# Fitting a nanobody to a DUF3168 protein

A phenylalanine on a beta strand marks this site, beside a helix that mixes hydrophobic side chains with aspartates. The target is a DUF3168 domain-containing protein from Hyphomicrobiales. All structures and effects here are computed by prediction, not measured.

Target sequence: MASPEAFDVIVDQIADRWTTTPVVFENDAFDLPETPAPFIYVEVFGDFFGQASIGDEPRDNNLWREGGQADFHVMTPNGTGSREARSLASQIAGLFRGQDIAGVSFLDASIGAGDPGRAFAGYYAMTATVNFERDE

Starting nanobody: QVQLVESGGGLVRPGGSLRLSCAASGSTISDYHMGWYRQAPGKQRELVARIATSGRIIYADSVKGRFTISRDNAKNAVYLQMNSLKPEDTAVYYCNALSISGGLRQYWGQGTQVTVSS

Predicted structure:
């Protein structure tokens, strides 16, 4: 489960830079439009990696690193090919890949056919996955 | 829909302080990520500070340590305390409400002018 800090950075970057499509996050009450149109469904995963200080007094601080991934599922209407989906996936990955944003380092990205954790009837999924890490 | 009205802008000398206020109506701000953006003439609007519904705060690097965002859900208001002001802080400051429900919607105030001049 990604931290609120990493999640908020992703939300803020999208809000600042992305105007091309609606963006839907997990547990959103978003109603699909009557006329199918592209949108992005975002899932964010993360976990913490840390080291307890061995032999140190209880007052030593542990340093924790969060590592995770953001899955940007580009949803396009079925039967419209994949060119638009690939273009949108490349664009949204480009907002993050290789950048340090508000204490989060966005690393490698990959693009491929998607399998979102939520079903969207009538849509094809192309997923951009961007790995990230941050130190707490 | 939430309506946002900024206040507290004005003219101040370098090193001075201002406190901006954003009064919200039409909806409670407790459901929104709230933020301050600024836009100088001829430049793109940029994020200054954002406070999430959880209370998590993000600042632009250029204002860290000098500006403080806060929210008061009971008063339905958001504030930006600006200290150690510099000429490069001169801009129109906009209050922003971001809903992450319904496909990511933003609401903007009309802005308040901040001028830092020696």
């Amino acid at each position: 489960m990604a931290s609120p800090e990493a999640f908020d950075v992703i939300v803020d970057q999208i809000a600042d830079r992305w105007t091309t499509t609606p963006v839907v996050f997990e547990n959103d009450a978003f109603d699909l439009p009557e006329t199918p149109a592209p949108f992005i469904y975002v899932e964010v995963f993360g976990d913490f990696f840390g080291q307890a200080s061995i032999g140190d007094e209880p007052r030593d601080n542990n340093l924790w690193r969060e590592g995770g991934q953001a899955d940007f599922h580009v949803m396009t209407p079925n039967g419209t090919g994949s060119r638009e989906a690939r273009s949108l996936a490349s664009q949204i990955a480009g907002l993050f890949r290789g950048q340090d944003i508000a204490g989060v380092s966005f690393l490698d990205a990959s693009i491929g056919a998607g399998d979102p954790g939520r079903a969207f009837a009538g849509y094809y999924a192309m997923t951009a996955t961007v790995n990230f890490e941050r130190d707490e | 829909q939430v309506q946002l009205v900024e206040s507290g802008g004005g003219l101040v000398r370098p090193g001075g302080s201002l406190r901006l206020s954003c009064a919200a109506s039409g909806s409670t701000i407790s459901d929104y990520h709230m933020g301050w953006y600024r836009q100088a003439p001829g430049k793109q609007r940029e994020l200054v500070a954002r406070i999430a519904t959880s209370g998590r705060i993000i600042y632009a690097d250029s204002v860290k340590g000098r500006f403080t965002i806060s929210r008061d859900n009971a008063k339905n208001a958001v504030y930006l305390q600006m200290n150690s002001l510099k000429p490069e802080d001169t801009a129109v400051y906009y209050c922003n409400a971001l809903s992450i429900s319904g496909g990511l919607r933003q609401y903007w105030g009309q802005g308040t002018q901040v001028t830092v001049s020696s």

Numbering is sequential along each chain, and residues are the binder's unless assigned to the target. Each step edits the parent sequence, the best design so far.

## R56->Q, L104->N

Problem: What do two amide side chains do in CDR2 and CDR3?

Solution: They are predicted to weaken binding. R56 rests against target E5, and L104 against target I14, V23 and F25. Asparagine probably suits that hydrophobic patch poorly, but the variant has no reliable pose and neither edit is isolated.

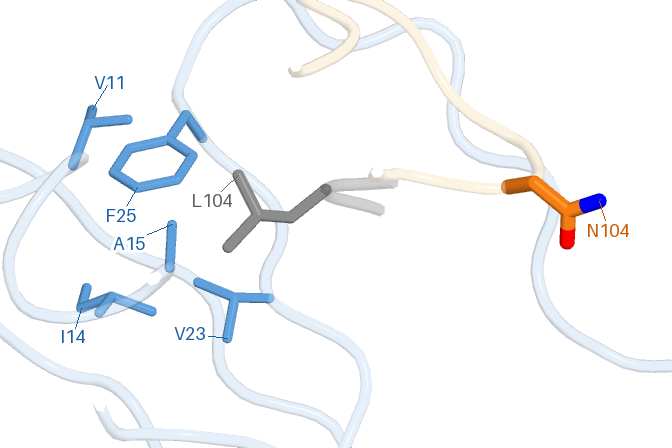
L104->N overlaid on the parent pose, old side chain gray and new orange, with target I14, V23 and F25 in blue. Only one of the repeated predictions is pictured each time, with dashes for its possible hydrogen bonds; some don't hold up in repeat predictions, and the text doesn't count them.

## L98->F, I100->F, S101->K

Problem: How does CDR3 respond to two rings and a lysine?

Solution: Predicted affinity is lower. Originally L98 meets target A15, I100 meets target F7, and S101 grazes target D28. Crowding is possible, though the new contacts are uncertain.

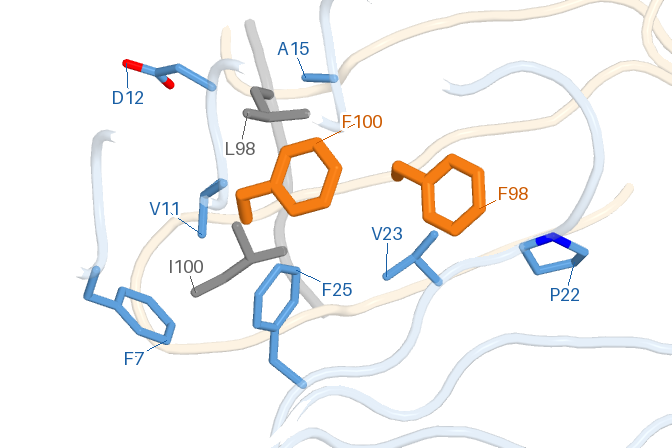
L98->F and I100->F near target F7, A15 and F25.

## G103->S

Problem: Does a small side chain matter at this CDR3 glycine?

Solution: Serine is expected to hurt. The G103 backbone hydrogen-bonds to target D28 and the backbone of target V23. The variant cannot be placed confidently; perhaps the loop needs glycine's flexibility.

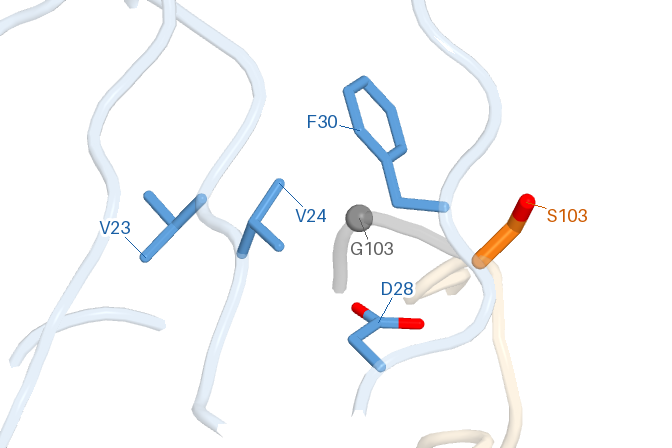
G103->S overlaid on the parent pose near target V23 and D28.

## L98->Q

Problem: What if this CDR3 leucine becomes polar?

Solution: The variant is a poorer predicted binder, with no dependable pose. The methyl group of target A15 presumably favors leucine's hydrocarbon over an amide.

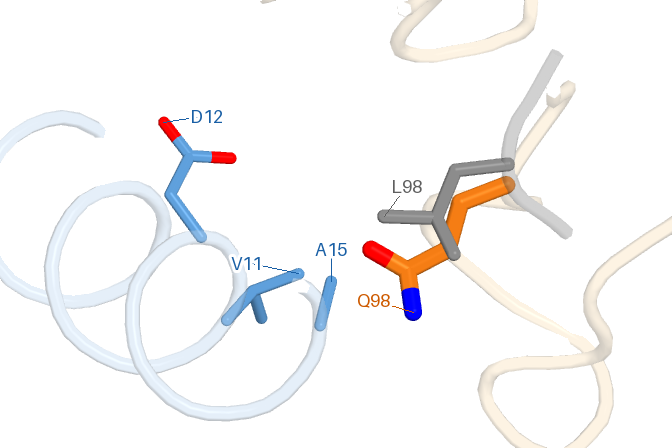
L98->Q beside target V11, D12 and A15.

## A52->N, I58->Q, I100->F

Problem: How do two CDR2 amides combine with a CDR3 ring?

Solution: Together they underperform in silico. In the parent sequence, A52 skims target D8, I58 skims target V9, D12 and A102, and I100 contacts target F7. Without a trustworthy new pose, the cause stays open.

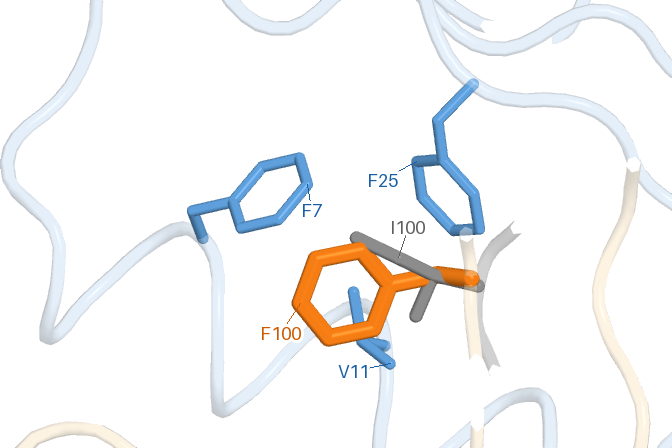
I100->F beside target F7, V11 and F25.

## L98->I, I100->F

Problem: Suppose both CDR3 positions stay hydrophobic but change shape?

Solution: Binding is predicted to weaken. Their fit against target A15 and F7 may be disturbed, but the variant's placement is too doubtful to tell.

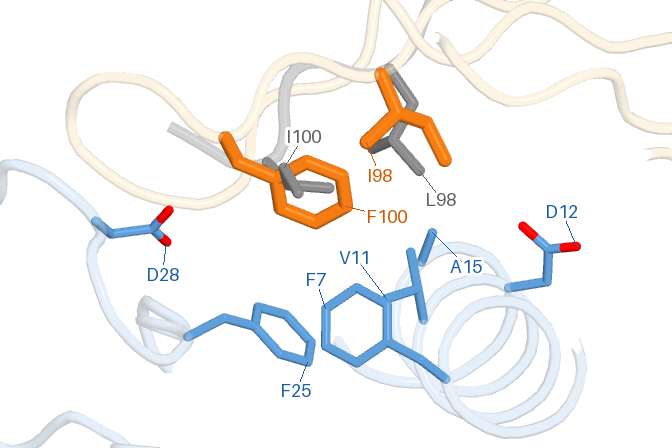
L98->I and I100->F near target F7, V11 and A15.

## L98->S

Problem: What about a small hydroxyl side chain here?

Solution: Predicted affinity falls. No clear pose emerges, but serine is probably too short and polar to replace leucine against target A15.

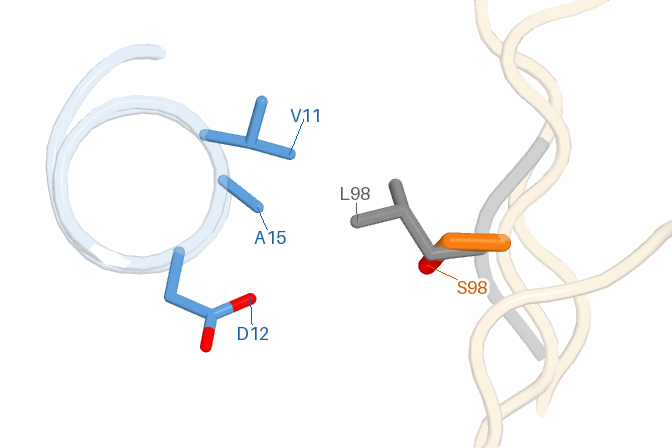
L98->S overlaid on the parent pose near target V11, D12 and A15.

## S54->D

Problem: What does a negative charge do in CDR2?

Solution: It is expected to hurt. S54 brushes target D8, so repulsion between aspartates is plausible, although the new geometry is unresolved.

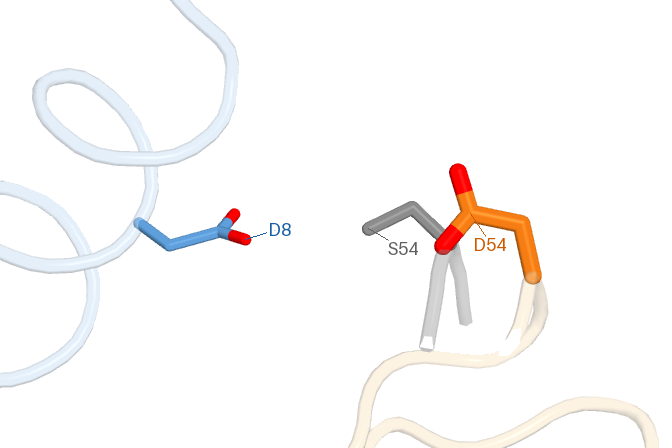
S54->D beside target D8.

## H33->Y, I58->Q, I100->F

Problem: What follows from one edit in each CDR?

Solution: The trio is predicted to strengthen binding and is carried forward. Where H33 only grazes target D8 and V11, the longer Y33 hydrogen-bonds to that aspartate. F100 keeps target F7 and reaches target V11 and F25, fitting company for a ring. Q58 remains peripheral.

Elsewhere, G103 loses its backbone bond to target V23. Since I58->Q and I100->F also occur in a losing combination, tyrosine may matter, but it is not isolated here.

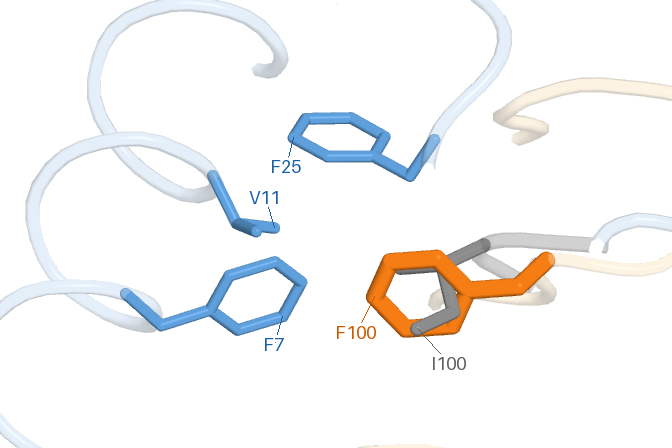
I100->F with target F7, V11 and F25.

## A52->N, Q106->T

Problem: What if a CDR2 side chain grows while one in CDR3 shrinks?

Solution: This is a better predicted binder, and both edits stay. The N52 amide hydrogen-bonds to target D8, which alanine's side chain cannot do. T106 gives up glutamine's packing and hydrogen bond with target A15.

Framework Q44 and R45 now engage target R17. G102 and G103 release target D28, and G102 bonds to the backbone of target A29. Either edit could drive the gain.

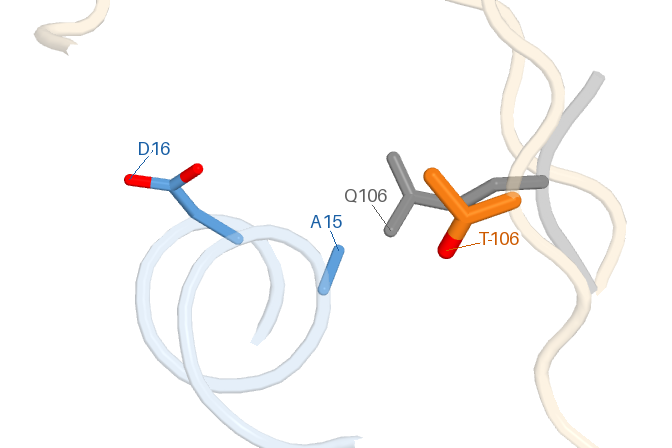
Q106->T beside target A15 and D16.

## F100->M, L104->R

Problem: How does CDR3 fare with methionine and arginine?

Solution: It underperforms in silico. M100 retains target V11 and F25 and adds target A15. R104 trades leucine's hydrophobic packing and backbone bond with target V23 for hydrogen bonds to the target backbone at A15 and W18. The pose shifts, moving Y33's bond from target D8 to D12. The new polar contacts apparently do not repay the losses.

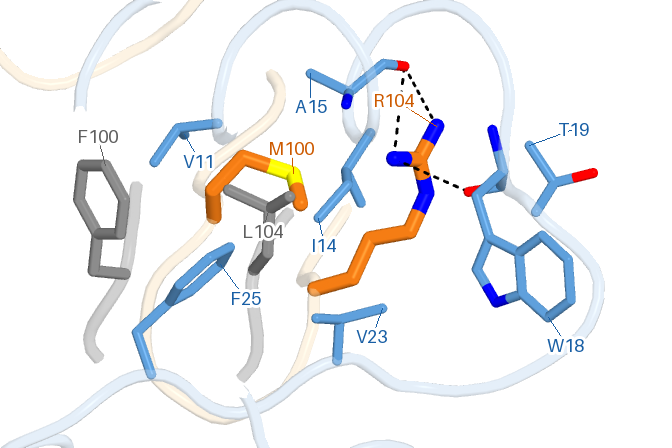
F100->M and L104->R near target A15, W18, V23 and F25.

## Y33->H, Q58->V, G102->L

Problem: What if histidine returns to CDR1 alongside two hydrophobic edits?

Solution: Predicted affinity is far lower, with no credible pose. In the parent sequence, Y33 bonds to target D8, G102 bonds to the backbone of target A29, and Q58 makes only glancing contact. Either bond could be the casualty.

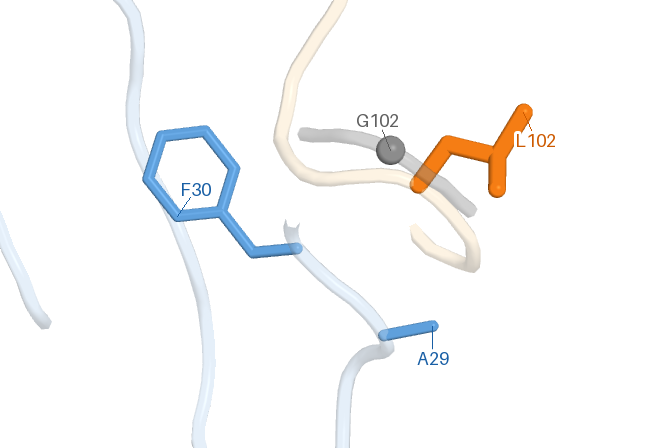
G102->L beside target A29 and F30.

## Y33->L

Problem: How does leucine compare with the CDR1 tyrosine?

Solution: It is predicted to weaken binding sharply. The new pose is uncertain, but leucine cannot reproduce the hydrogen bond to target D8. Tyrosine's reach and hydroxyl probably both count, since the shorter histidine only grazes that residue.

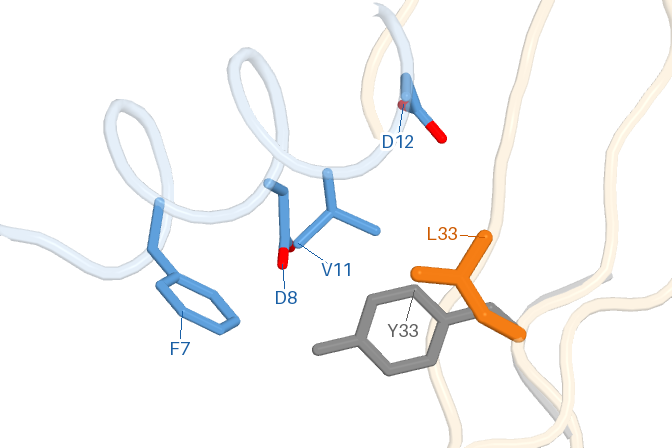
Y33->L overlaid on the parent pose near target D8 and V11.

## R56->S

Problem: What happens when this CDR2 arginine shrinks to serine?

Solution: Predicted affinity is far higher, and the edit is kept. R56 contacts target P4 and E5 and forms a salt bridge with target D8; S56 makes no lasting contact. Meanwhile Y33 gains packing against target V11, and Q58 against target A102. Removing arginine may let its neighbors settle closer, though the contacts hardly explain so large a gain.

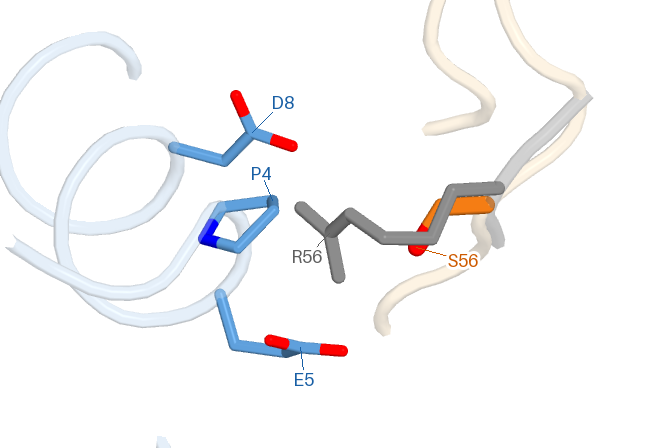
R56->S near target P4, E5 and D8.

## R105->G

Problem: And if a CDR3 arginine becomes glycine?

Solution: Predicted binding is essentially unchanged, so the parent sequence stands. Neither residue steadily touches the target, which probably explains the indifference.

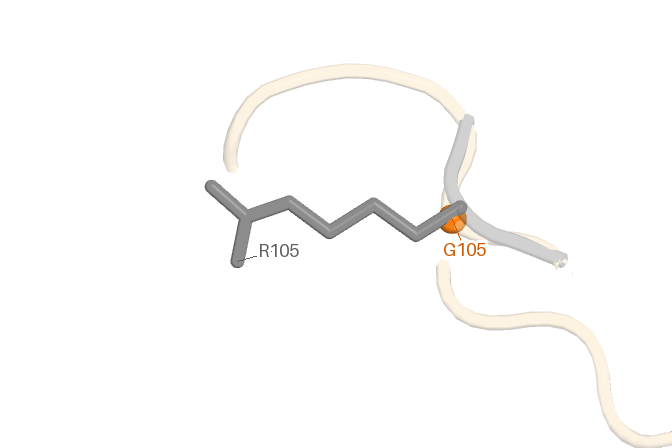
R105->G, with no target residue close enough to draw.

## L98->M, G103->R

Problem: What do two longer CDR3 side chains bring?

Solution: They make a much poorer predicted binder, whose placement is unreliable. L98 lies against target A15, while G103 skirts target V23, V24, A29 and F30. Arginine may not fit there, but methionine could also contribute.

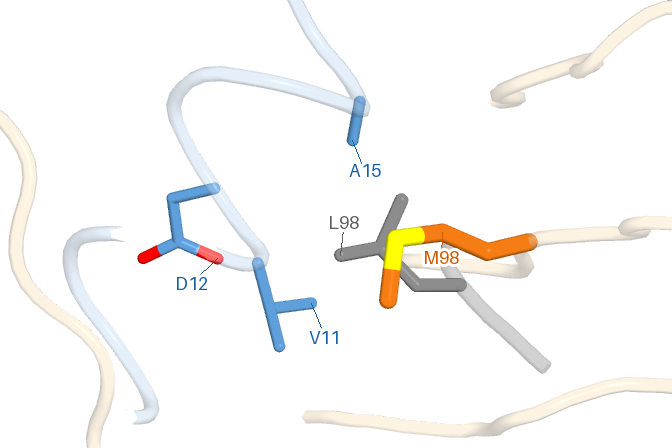
L98->M beside target V11, D12 and A15.

## What this target wants

The best design carries H33->Y, A52->N, R56->S, I58->Q, I100->F and Q106->T. It far outperforms the start in silico, with a moderately confident interface.

Final sequence: QVQLVESGGGLVRPGGSLRLSCAASGSTISDYYMGWYRQAPGKQRELVARINTSGSIQYADSVKGRFTISRDNAKNAVYLQMNSLKPEDTAVYYCNALSFSGGLRTYWGQGTQVTVSS

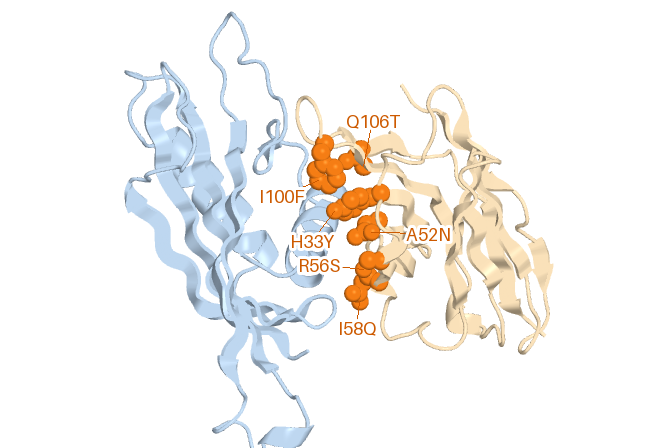
The final complex, target pale blue and binder pale orange, with side chains that differ from the start as orange spheres.

The predictions favor hydrogen-bond donors and positive charges along the target's acidic helix: Y33 and N52 at target D8, R50 at target D8 and D12, and framework R45 at target D16. They also favor hydrophobic CDR3 side chains: L98 on target A15, F100 on target V11 and F25, and L104 among target I14, A15, V23 and F25.

Glycines at 102 and 103 and a small residue at 56 appear preferable. The predictions discourage polar replacements at 98, an acid at 54, losing tyrosine at 33 and, judging only from paired edits, polar or charged residues at 104.